# Antibody Fv designs against a DUF2846 domain-containing protein

The target was a DUF2846 domain-containing protein from Myxococcota.

Target sequence: MRLRVSFEKPGFFLNAPRLLVRLDGRTLFDGSFKEGFDVSLDVQPGRHVIETFIGPRPDFARTQRIELALTTEGGYRDVPAVEARLRYSRLTGNFERKASLSTRV

Starting Fv, numbered sequentially along each chain: VH: QVQLVQSGAEVKKPGASVKVSCKASGYTFTDDFMHWVRQAPGQGLEWMGVIIPGNGLSKYAQNFQDRVTMTRDTSISTAYMELSRLRSDDTAVYYCARENLDEGLNAFDYWGQGTTVTVSS VL: DIVMSQSPSSLSASVGDRVTITCKSSQSNNPGVVQLSTYAWYQQKPGKSPKLLIYWASTRASGVPDRFSGSGSGTDFTLTISSLQPEDFATYYCQQSDDDSTFGQGTKLEIK

Every structure and binding outcome described here was computed, not measured.

## Heavy I52N

Heavy Ile52, in CDR-H2, rested against target Leu91. Replacing it with asparagine was predicted to impair binding, so the starting design remained the current lead. The mutant could not be placed reliably on the target. In these surroundings, a polar amide may not have made up for the lost hydrophobic contact.

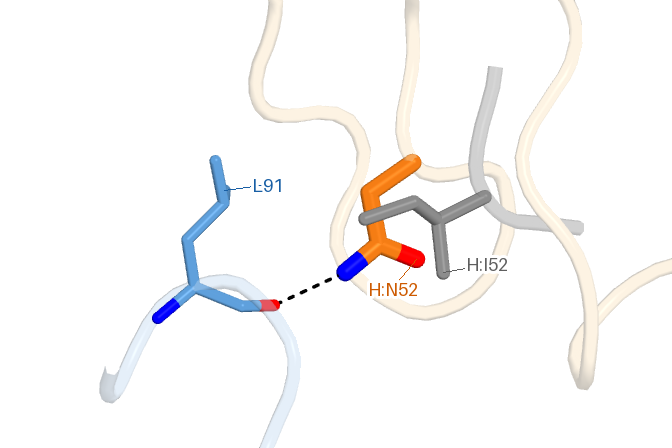
Heavy I52N beside target Leu91, with the old side chain in gray, the new one in orange and the target in blue. The close-ups each come from a single predicted structure, whose polar contacts are dashed; the text follows the consensus of the predictions, so the two can differ.

## Light D98I

In CDR-L3, light Asp98 lay against target Lys98 and hydrogen-bonded through its backbone to target Arg97. With isoleucine there, predicted affinity fell. No dependable complex emerged, but a branched hydrocarbon plausibly suits this basic patch less well than a small acid does.

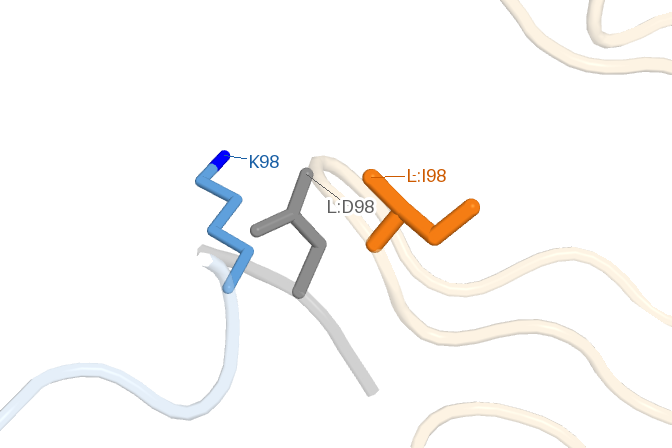
Light D98I with target Lys98.

## Light Y39W

This mutation enlarged light Tyr39, a CDR-L1 residue that only grazed target Lys98. Predicted binding was essentially unchanged, and the tyrosine was kept. Tryptophan found no consistent contact, suggesting that the larger ring had little within reach.

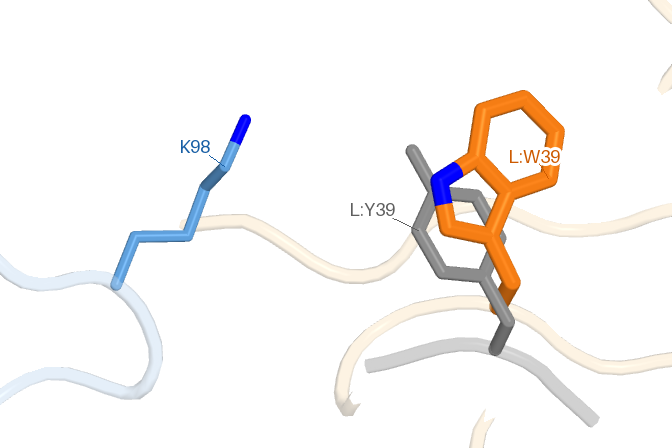
Light Y39W with target Lys98.

## Heavy G104L

Heavy Gly104, in CDR-H3, made a backbone hydrogen bond to target Thr63. The leucine design was predicted to bind about as well as the current lead and was not adopted.

The new side chain settled against target Thr63 and Gln64. However, hydrogen bonds disappeared from heavy positions 102 and 104 to target Thr63, from heavy Asn106 to target Gln64, and from light Asn30 to target Leu101. Added packing and lost bonds may have cancelled out.

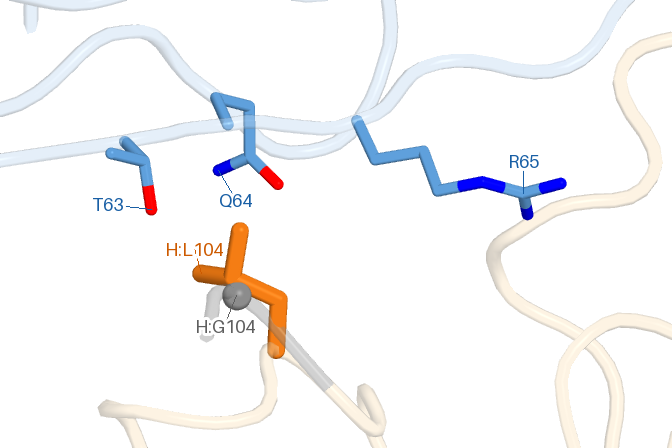
Heavy G104L with target Thr63, Gln64 and Arg65.

## Light V33L

Light Val33, in CDR-L1, nestled among target Leu68, Leu70, Val82 and Leu101. Lengthening it to leucine gave a design predicted to bind worse. Its binding geometry was uncertain. Since both side chains are hydrophobic, the likely problem was shape, with this cluster leaving little room beyond a valine.

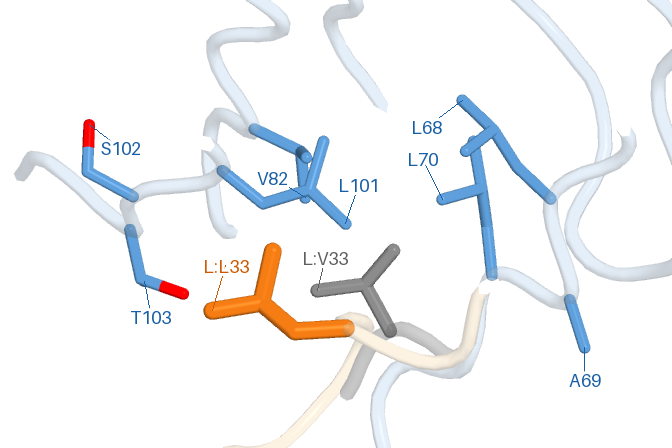
Light V33L among target residues including Leu68, Leu70, Val82 and Leu101.

## Light N30Q

Light Asn30, also in CDR-L1, touched target Leu101 and hydrogen-bonded to its backbone. Glutamine left predicted affinity about where it was and was not carried forward. The longer amide kept the packing but lost the hydrogen bond, which suggests that the bond contributed little.

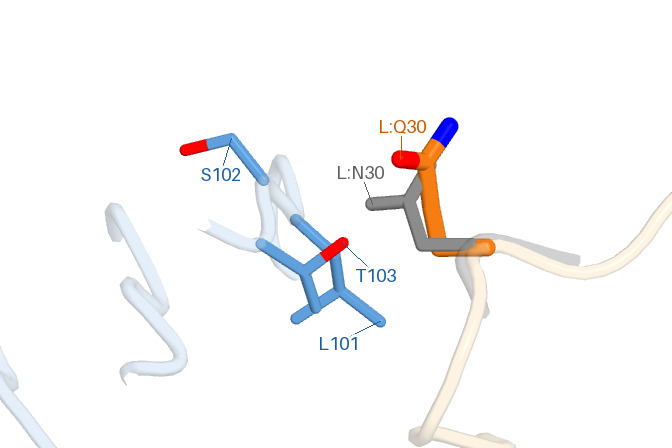
Light N30Q with target Leu101, Ser102 and Thr103.

## Heavy L101I

Heavy Leu101, in CDR-H3, brushed target Arg62 and Thr63. Changing it to isoleucine made no appreciable difference to predicted binding, and the current lead stood. Isoleucine skimmed the same residues and target Asn94, probably too lightly for its branching to matter. Light Asp99 also ceased to sit close to the like-charged target Glu96, without evident benefit.

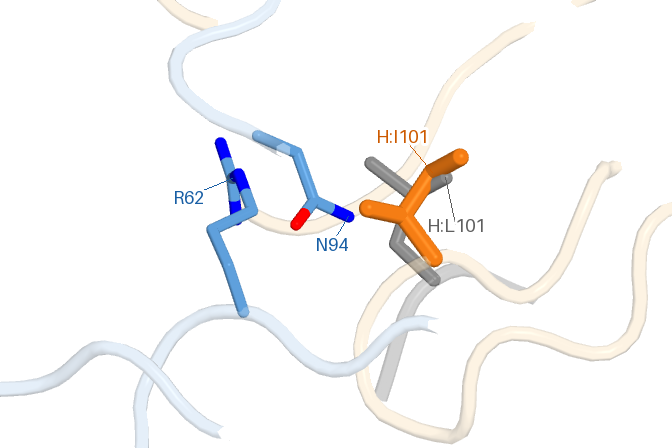
Heavy L101I with target Arg62 and Asn94.

## Light G32F

Light Gly32 joined CDR-L1 to target Thr71 through a hydrogen bond between their backbones. Predicted affinity fell when phenylalanine replaced it. The modelled complex was too uncertain to interpret, but the ring may have crowded the backbone pairing, or the loop may have needed a conformation that glycine adopts more easily.

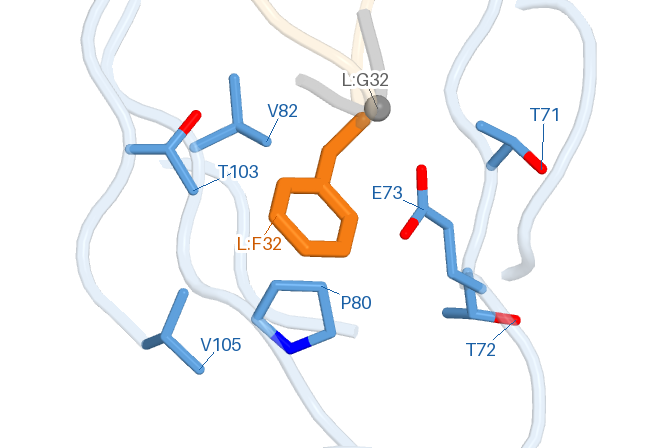
Light G32F near target residues including Thr71, Glu73, Pro80 and Val82.

## Light N30M

This design put methionine in place of light Asn30, which had both packed against target Leu101 and bonded to its backbone. Predicted binding held level, so asparagine stayed.

Methionine gave up the hydrogen bond and stretched along target Leu101, Ser102 and Thr103. Meanwhile, light Val33 lost its packing with target Leu68, as did light Ser37 with target Glu67. Together with the glutamine result, this pointed to a tolerant position.

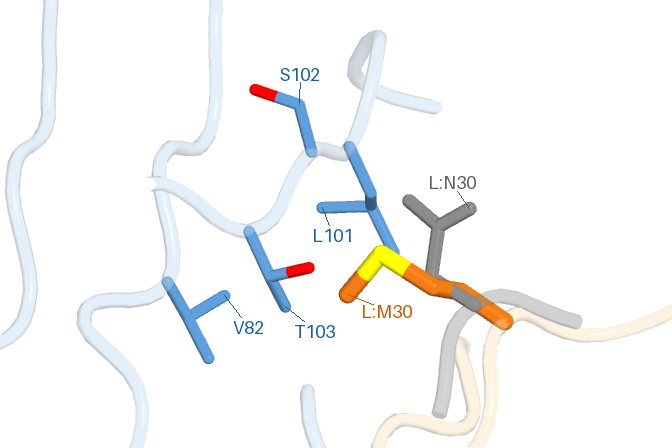
Light N30M with target Val82, Leu101, Ser102 and Thr103.

## Light T38Q

Light Thr38, in CDR-L1, leaned on target Arg97 and Lys98. The glutamine design was predicted to bind neither better nor worse and was set aside. It retained only the contact with target Lys98, so packing on target Arg97 from this position appeared dispensable.

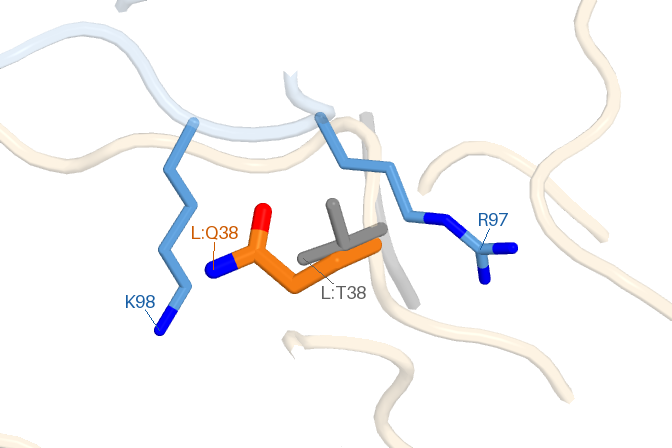
Light T38Q with target Arg97 and Lys98.

## Light P31Q

Light Pro31 made only glancing contact with target Gly74 and Thr103. Its mutation to glutamine was predicted to impair binding. No trustworthy arrangement was obtained, and such faint contacts do not explain the loss. Proline restricts the backbone and may have held neighbouring CDR-L1 residues in position.

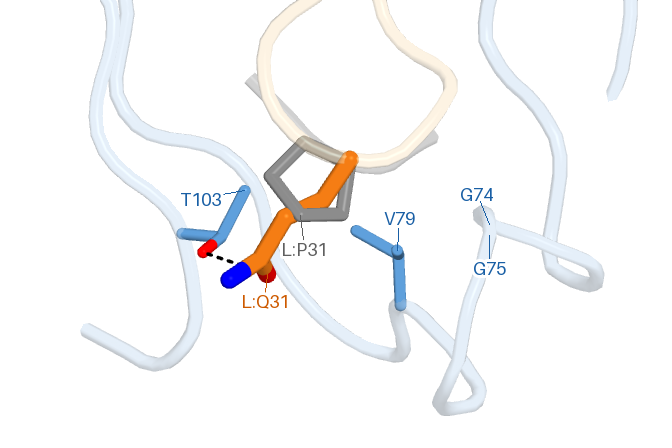
Light P31Q with target Gly74, Gly75, Val79 and Thr103.

## Light D98Y

Tyrosine replaced light Asp98, the residue lying against target Lys98 with its backbone bonded to target Arg97. The design was predicted to bind worse, leaving the current lead in place. As with isoleucine, its placement was unresolved. Both mutations removed negative charge and added bulk beside basic target residues, and either change could have been responsible.

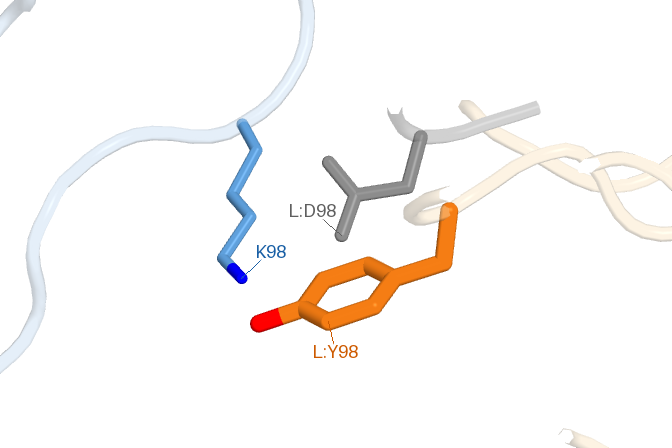
Light D98Y with target Lys98.

## Heavy D102R

Heavy Asp102, in CDR-H3, reached target Thr63 through a backbone hydrogen bond. Reversing its charge with arginine raised predicted affinity, and this design became the current lead.

Arginine preserved the bond and added packing against target Ala61. New hydrogen bonds ran from the backbone of heavy Asp31 to target Arg62, and from the backbones of heavy Leu101 and Glu103 to target Thr63. In exchange, light Asn30 let go of target Leu101, and light Ser37 lost its bond to the backbone of target Arg65. With target Arg62 nearby, simple charge attraction seems an unlikely explanation. The heavy loop may instead have seated better along the target.

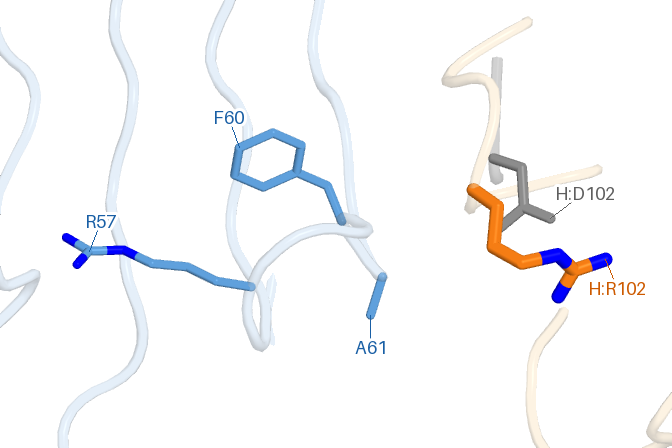
Heavy D102R with target Arg57, Phe60 and Ala61.

## Heavy F33L

Heavy Phe33, in CDR-H1, pressed against target Thr92. Trimming it to leucine was predicted to improve binding, and the mutation joined heavy D102R in the current lead.

Leucine only lightly touched target Thr92 and Arg97. Light Asn30 regained its hold on target Leu101, and light Ser37 its bond to target Arg65. Heavy Glu103 and Gly104 lost their bonds to target Thr63, and heavy Asn106 its bond to target Arg97. This mixed exchange does not clearly explain the gain, though a smaller side chain may have let both chains fit the target more comfortably.

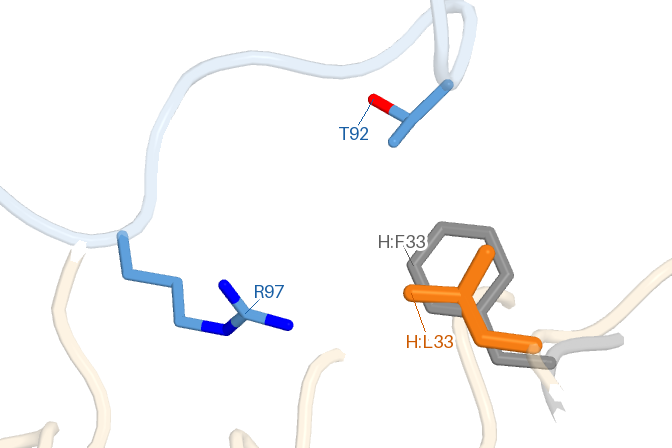
Heavy F33L with target Thr92 and Arg97.

## Heavy R102L

In the current lead, heavy Arg102 contacted the target through its backbone bond to Thr63. Substituting leucine lowered predicted affinity, so arginine was retained.

Leucine kept that bond and packed against target Ala61. Aspartate, arginine and leucine had all made the bond, and covering target Ala61 was evidently insufficient. The contacts therefore do not explain the preference for arginine, which might reflect loop conformation or solvation.

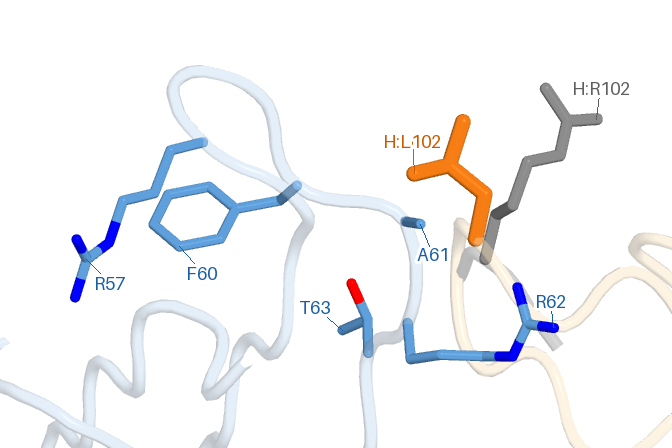
Heavy R102L with target Arg57, Phe60, Ala61, Arg62 and Thr63.

## Heavy I52N

With heavy F33L and D102R present, heavy Ile52 only skimmed target Leu91 and Thr92. Asparagine was introduced again, and the design was predicted to bind better, becoming the current lead.

Heavy Asn52 packed against target Leu91 and hydrogen-bonded to its backbone, while heavy Asn55 gained a bond to the backbone of target Arg90. The same mutation had impaired predicted binding in the starting design. By now isoleucine had less packing to lose, and the amide may have been better placed to reach the target backbone. Neither intervening mutation was tested alone with heavy I52N, so the reversal cannot be assigned to either.

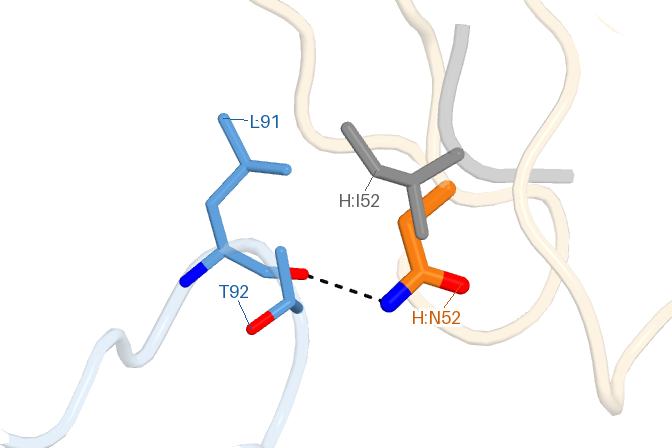
Heavy I52N with target Leu91 and Thr92.

## Heavy F33L, I52N and D102R together

The best design overall carried these three heavy-chain mutations and an unchanged light chain. It was predicted to bind far better than the start, with a confidently modelled interface.

Final Fv: VH: QVQLVQSGAEVKKPGASVKVSCKASGYTFTDDLMHWVRQAPGQGLEWMGVINPGNGLSKYAQNFQDRVTMTRDTSISTAYMELSRLRSDDTAVYYCARENLREGLNAFDYWGQGTTVTVSS VL: DIVMSQSPSSLSASVGDRVTITCKSSQSNNPGVVQLSTYAWYQQKPGKSPKLLIYWASTRASGVPDRFSGSGSGTDFTLTISSLQPEDFATYYCQQSDDDSTFGQGTKLEIK

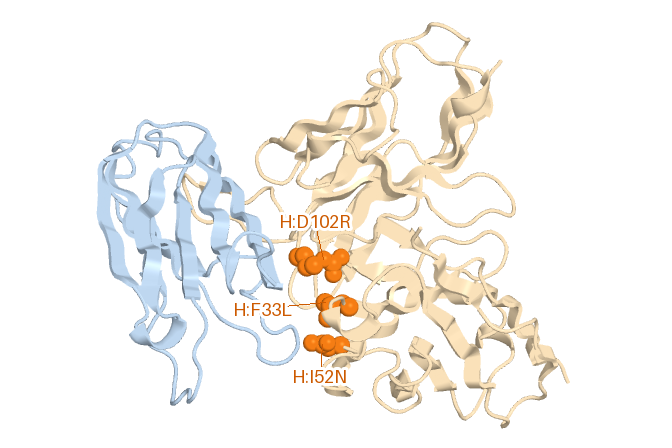
The whole final complex, with the target in pale blue, the binder in pale orange and the side chains of heavy Leu33, Asn52 and Arg102 as orange spheres.

## What the predictions favor

The predictions favor a CDR-L1 that runs along the target backbone, pairing light Gly32, Val34 and Leu36 with target Thr71, Ala69 and Glu67, respectively. A compact hydrophobe, light Val33, fits among target Leu68, Leu70, Val82 and Leu101, with light Gln35 packing alongside. Light Pro31, Gly32 and Val33 are best preserved, since a larger replacement at each lowered predicted affinity.

Around target Arg97 and Lys98, the models favor acidic and polar partners: heavy Glu99 for a salt bridge, light Gln27 for a hydrogen bond, and the small, acidic light Asp98. Bulky hydrophobic or aromatic residues at light position 98 are best avoided.

On the heavy chain, the favored arrangement bonds the CDR-H3 backbone to target Thr63, with arginine preferred over aspartate or leucine at heavy position 102. The target loop from Arg90 to Thr92 is best met by leucine at heavy position 33, packing from heavy Leu57, and backbone-binding amides at heavy positions 52 and 55. Heavy Asn52 was favored only alongside heavy Leu33 and Arg102, so the three belong together.

Light positions 30, 38 and 39 and heavy positions 101 and 104 tolerated the mutations tried, but extra side-chain contact there brought no rise in predicted affinity.